A leucine on one of the target's strands did double duty at this site, offering its backbone for hydrogen bonds and its side chain for hydrophobic contact. The target was a virion protein, and the binder a 65-residue minibinder.

Target sequence: MADLPLSYFQLDGTYRGIVPDTFDPGLGPDYYNVWCDVTLTLRVEGGPKDRALELRLTGLTPPQTVLFVPVNARIETGVLRIPRQPAPAGETPTAGQLAEQEAATGVRMLAKSTALGLDAGKLLCDVKFGLAKIQGEQWRFGDFTFECPTVETYDPDNPVMIDLTTVPRYTAAS

Starting binder: GYKYGIDKQVLPLIDGYLIVKVTVYSEDDPDDERIYYILAWYNTSYKEIKKALKDVLGNDVEIKD

The two are predicted to dock like this:
């Protein structure tokens, strides 16, 4: 079994309902829940888009090639998460499977670290939204890219947190 | 040339990912073997995994289940 020296951050997001054509911060408690598919695709700055990220971890013996497939997340009732998967028929979930399902919010994403061999290169995450549903209305959020943080050691009990709703947007220099 | 065999293994979750092991081998040299690890969340479809492999490995992937 591969022992891959990878690090991660936690990507969170809580989305409140948006009335069409306006934000109104004077509204009372927010019960407008958002439903929206979110595709998260990693890439190296300047690298190919819309495909799995390929990294060769040359610090390993032997070197290992790892592919990171785009993540199919979803905003469900306003909260970003991986959609739950039912247990296979006739099985009781393991303690690890239950912990994954109970931690239900957010998405663990690859962080930049020395092990990736990117040096000064940026690790980016392209965010693509599906059609949002808010109180029976359809809405489109703007797609964007953000820079993944540098985290050398992942601490699952106290992870680096990034809020998708407030993260600075990445713009390539032209 | 080269052919690609996929020895699909569902490994235990590592850091919240499902890992698929892919073995790439040569028809001409049975000792020329390369291993790729695919990190994907459990809800990733087989179609998406196959697309990722074809995007990286190129044409003529011979896939065996």

All structures and outcomes here were computed, not measured. That leucine was target L67. The binder's third strand lay alongside it, with Y37 and L39 pairing backbone to backbone with target T65, L67 and V69. Each round began from the best design so far, and every swap was in the binder.

Round 1 tried Y37I/A52S/V56Y. Y37 touched target A2 and Q64. On the binder's helix, A52 grazed target A52, L67 and V69, and V56 rested on target E54 and L67. Next to the starting design, this variant was predicted to bind worse, and it was dropped. It had no reliable placement on the target. A bulky tyrosine may have crowded target L67, but the three swaps could not be separated.

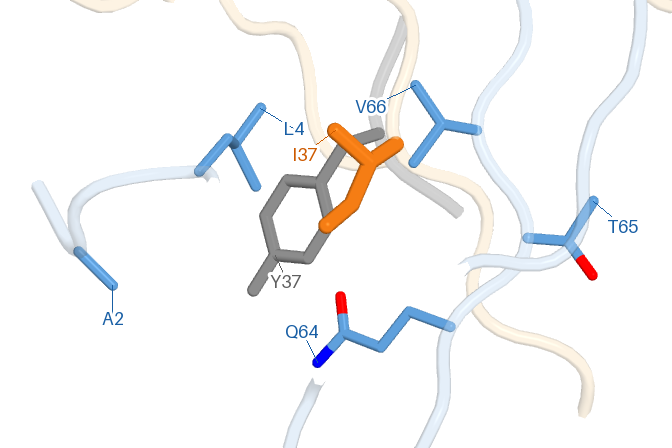
Y37I near target A2, Q64 and V66, with the old side chain gray, the new one orange and target residues blue. Each close-up shows one of several predicted models, with close polar atoms joined by dashes; the text goes by what most predictions agree on, which may be fewer bonds.

Round 2 tried I14Q/Y37I. I14, on the first strand, had no lasting target contact, and Y37 still touched target A2 and Q64. The variant was expected to bind far more tightly, and it became the best design so far. Q14 met target D3 and L4 and hydrogen-bonded to the L4 backbone, which isoleucine's side chain cannot do. I37 kept the strand pairing and touched target M1, Q64 and V66, plausibly because branched side chains suit strands. Binder D15 and K51 also gained hydrogen bonds, to target Y8 and D50. Either swap could have driven the gain.

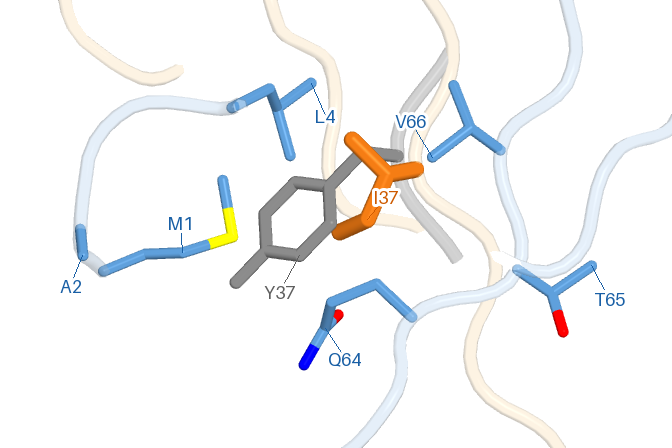
Y37I beside target M1, Q64 and V66.

Round 3 tried G16H, at a loop glycine that grazed target R108. Here's what it did in the model: it lowered affinity, so G16 stayed. Histidine only brushed target E100 and R108, while binder Y42 lost target I82. The loop may need glycine's backbone freedom.

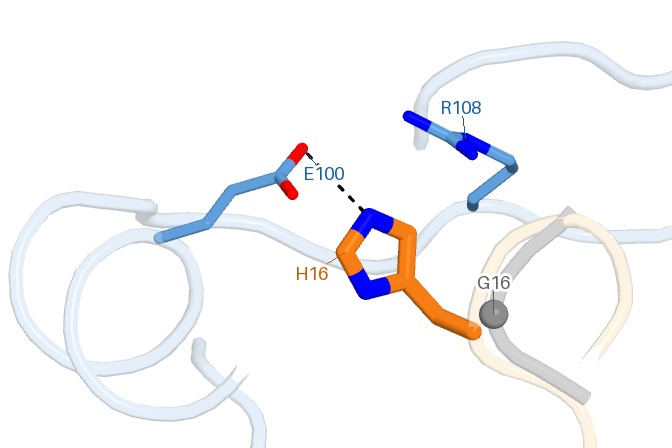
G16H near target E100 and R108.

Round 4 tried L39V, within the paired strand, where leucine touched target L6 and F68. In this variant, the predicted bond with the target was stronger than in the best design so far, and the swap was kept. V39 preserved the backbone pairing and touched target V66 and F68. Valine is smaller and favors strands, so it probably let the two backbones sit together more comfortably.

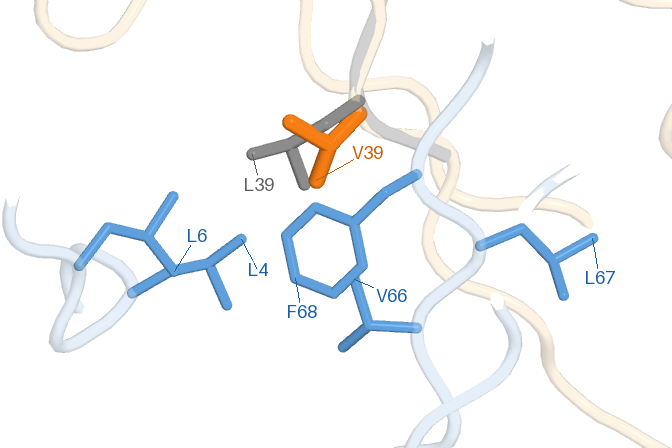
L39V among target L6, V66 and F68.

Round 5 tried E48Q, at a helix residue hydrogen-bonded to target N72. The short version: likely no change in binding, so E48 stayed. Glutamine made a hydrogen bond to the same residue, suggesting that the negative charge was dispensable.

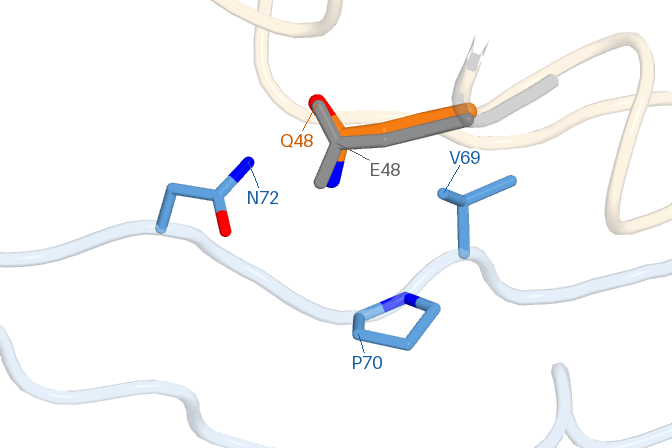
E48Q near target V69 and N72.

Round 6 tried L13N/T44F. First-strand L13 touched target Q97, and loop residue T44 grazed target V69 and P70. Next to the best design so far, the variant was predicted to bind far worse and was discarded. Neither new side chain held a contact, and binder Q14 lost target D3 and L4. Replacing the neighboring leucine may have unsettled Q14, though F44 could share the blame.

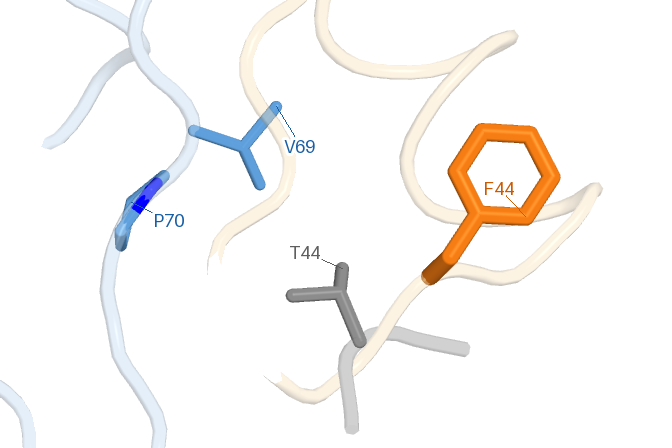
T44F near target V69 and P70.

Round 7 tried G16P/I35V/I37V. G16 grazed target R108, I35 grazed target Q64 and T65, and I37 touched target M1, Q64 and V66. The variant was expected to bind much less tightly and was set aside. V37 kept the same partners, V35 brushed target T65 and P16 reached target R108, but binder D15 lost target Y8. A rigid proline distorting the loop was one plausible cause.

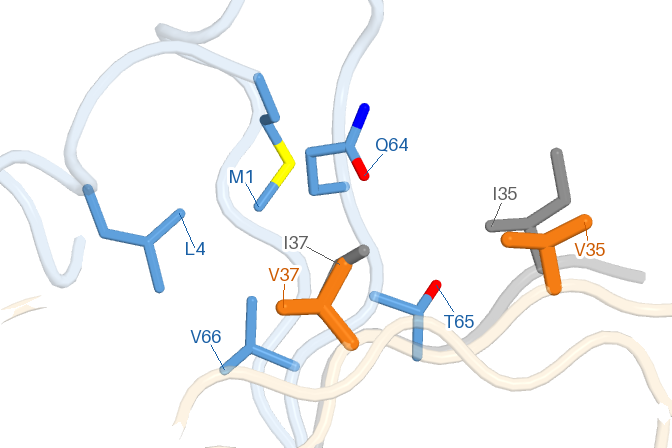
I37V and I35V near target M1, Q64, T65 and V66.

Round 8 tried V39I/I49G. V39 sat against target V66 and F68, while helix residue I49 had no regular target contact. Here's what the pair did to computed affinity: it lowered it sharply, and neither swap was kept. The model found no dependable pose. Isoleucine may have overfilled position 39, or glycine may have weakened the helix and its support of the fold.

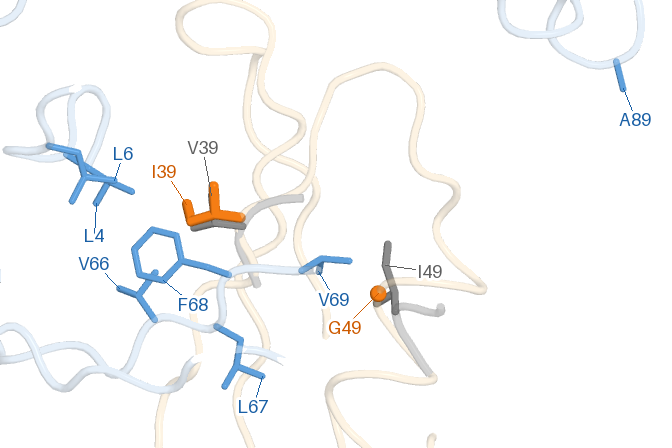
V39I and I49G with target V66, F68 and V69.

Round 9 tried Y36N, at a third-strand tyrosine lying over target T65 and L67. In this variant, the modelled bond with the target was far weaker, so Y36 stayed. Asparagine touched target Q64 and hydrogen-bonded to the T65 backbone, but no longer reached L67. The new polar contacts apparently could not replace a broad ring covering that surface.

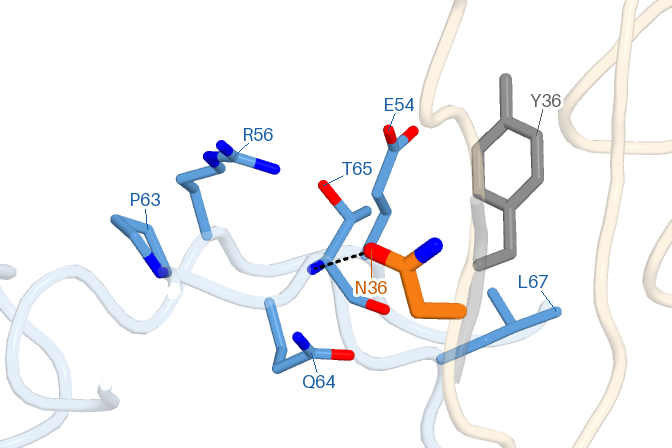
Y36N beside target Q64, T65 and L67.

Round 10 tried V10Y/G16Q/Y36L. V10 had no stable target contact, G16 grazed target R108, and Y36 covered target T65 and L67. The short version: likely far worse binding, and nothing was carried forward. Q16 touched target I82 and hydrogen-bonded to the R108 backbone, while Y10 found no partner. However, L36 reached only target T65, the binder shifted, and its Q14 lost target D3 and L4. This fitted the earlier losses at positions 16 and 36, without singling out either.

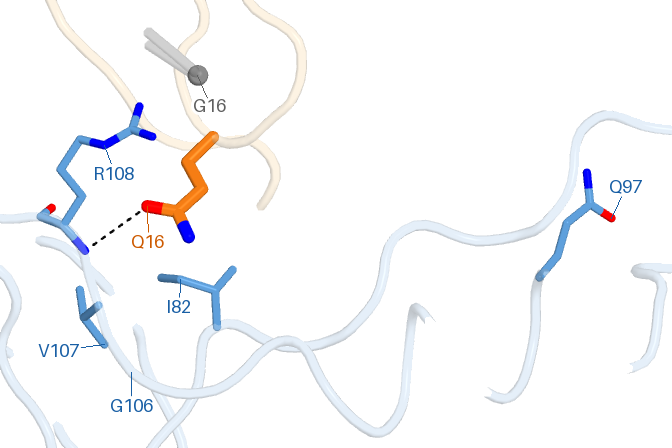
G16Q near target I82 and R108.

Round 11 tried Q14F/N43W/D55N. Each old residue hydrogen-bonded to the target: Q14 to L4, loop residue N43 to N72, and helix residue D55, through its backbone, to R51. Next to the best design so far, the variant was predicted to bind far worse and was dropped. No trustworthy pose emerged. Trading two small polar side chains for large rings, and removing a negative charge beside an arginine, offered several possible causes.

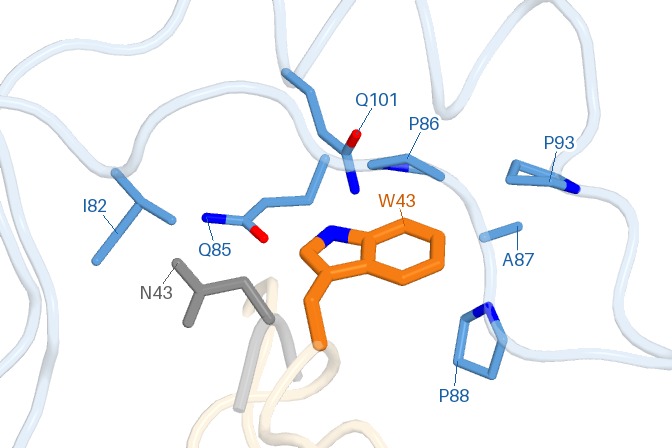
N43W near target I82, Q85 and P88.

Round 12 tried I35Q/T44K. I35 lightly contacted target Q64 and T65, and T44 did the same with target V69 and P70. The variant was expected to bind less tightly and was not kept. Q35 brushed target T65, while K44 touched target V69 and hydrogen-bonded to target P70 and N72. Those added contacts did not explain the loss.

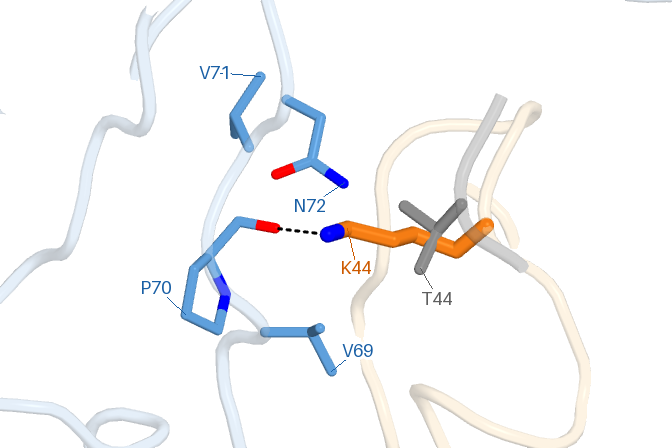
T44K beside target V69, P70 and N72.

Round 13 tried Y36I/W41V, both on the third strand. Y36 covered target T65 and L67, and W41 spanned target V71, I82 and R108. Here's what the pair did to predicted affinity: it cut it heavily, so both rings stayed. I36 retained only target L67, and V41 only target V71. The smaller side chains probably left too much surface uncovered.

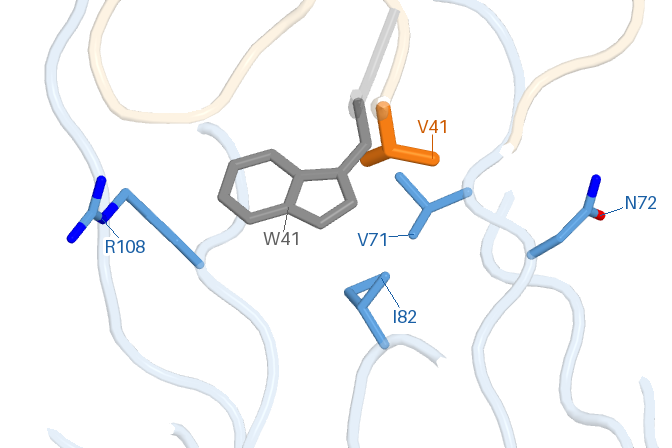
W41V among target V71, I82 and R108.

Round 14 tried P12G/L18K/A40L. P12 and L18, on the first and second strands, had no lasting target contacts, while A40 touched target V69. In this variant, the predicted bond with the target was stronger, making it the best design so far. K18 formed a salt bridge with target E91, L40 stayed against target V69, and G12 grazed target M1. Binder N43 and E48 lost their hydrogen bonds to target N72. The charge pair, a larger hydrophobic side chain or relief from proline's rigidity could each have helped.

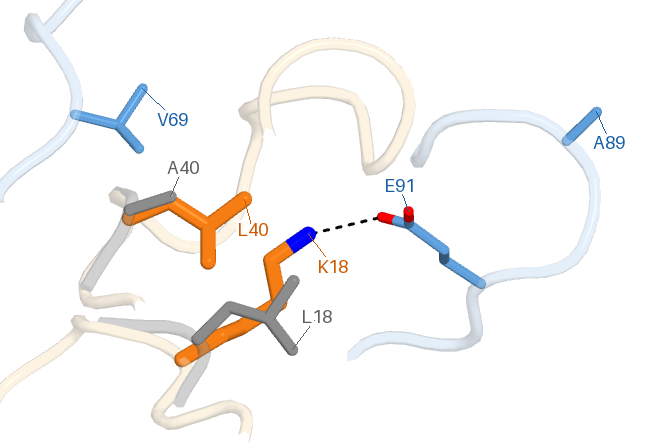
A40L and L18K with target V69 and E91.

Round 15 tried V10Y alone, at a first-strand position without a regular target partner. The short version: likely no change in binding, so V10 stayed. Tyrosine found no partner either, which suggested it had not caused the loss in round 10.

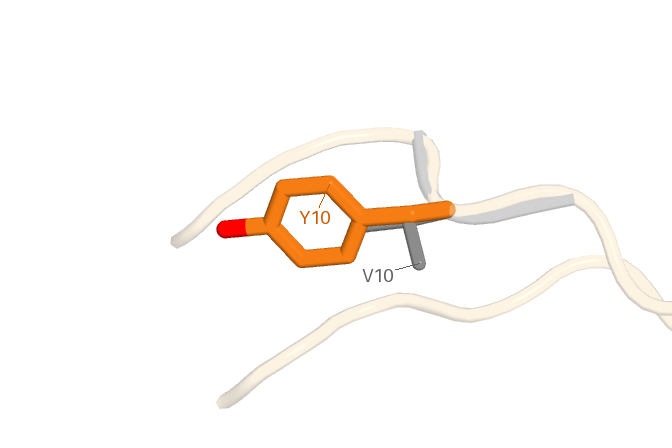
V10Y, with no target residue close enough to draw.

Round 16 tried L13V/V39Y/A52V. L13 touched target Q97, V39 paired with the target strand and touched its F68, and binder A52 grazed target A52, L67 and V69. Next to the best design so far, the variant was predicted to bind far worse and was discarded. The binder shifted, V13 and Y39 held no contacts, and V52 only brushed target V69. Tyrosine was probably too large for a position where valine had outdone leucine, though the other swaps may have contributed.

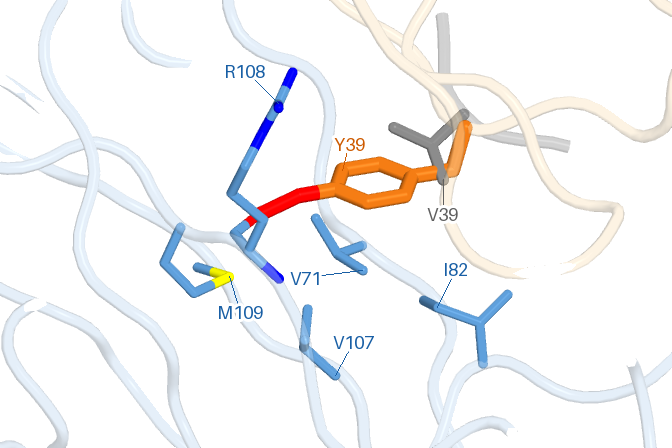
V39Y, with the old binder laid onto the new pose, near target V71, I82 and R108.

The best design overall came from round 14 and carried P12G/I14Q/L18K/Y37I/L39V/A40L. It was predicted to bind far better than the start, with a confidently modelled interface.

Final binder: GYKYGIDKQVLGLQDGYKIVKVTVYSEDDPDDERIYIIVLWYNTSYKEIKKALKDVLGNDVEIKD

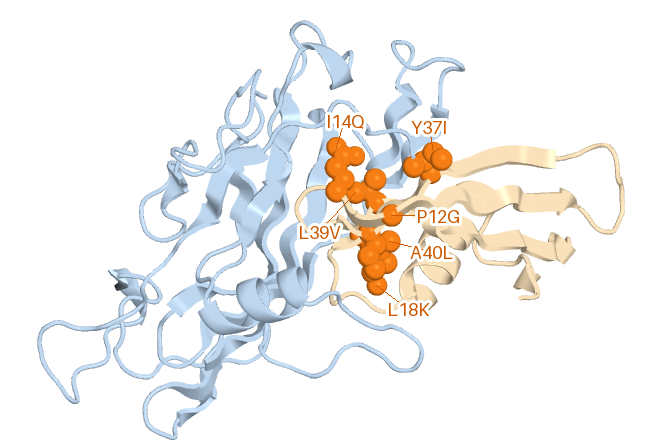
The final complex, with the target pale blue, the binder pale orange and the changed side chains as orange spheres.

Overall, the predictions favored a binder strand paired with target T65 through V69, with compact, branched side chains at binder positions 37 and 39. They favored large rings on either side: Y36 over target T65 and L67, and W41 across target V71, I82 and R108. Single swaps supported V39 and Y36 most directly, along with glycine at 16.

Around that core, the favored design had a polar Q14 reaching the target's L4 backbone, D15 at target Y8, a positive K18 facing target E91, and leucines at 13 and 40 against target Q97 and V69, though none was tested alone. Binder positions 10 and 48 tolerated the swaps tried. The predictions argued against bulk at 39, smaller side chains at 36 or 41, replacing G16, and adding hydrogen bonds at the expense of hydrophobic cover.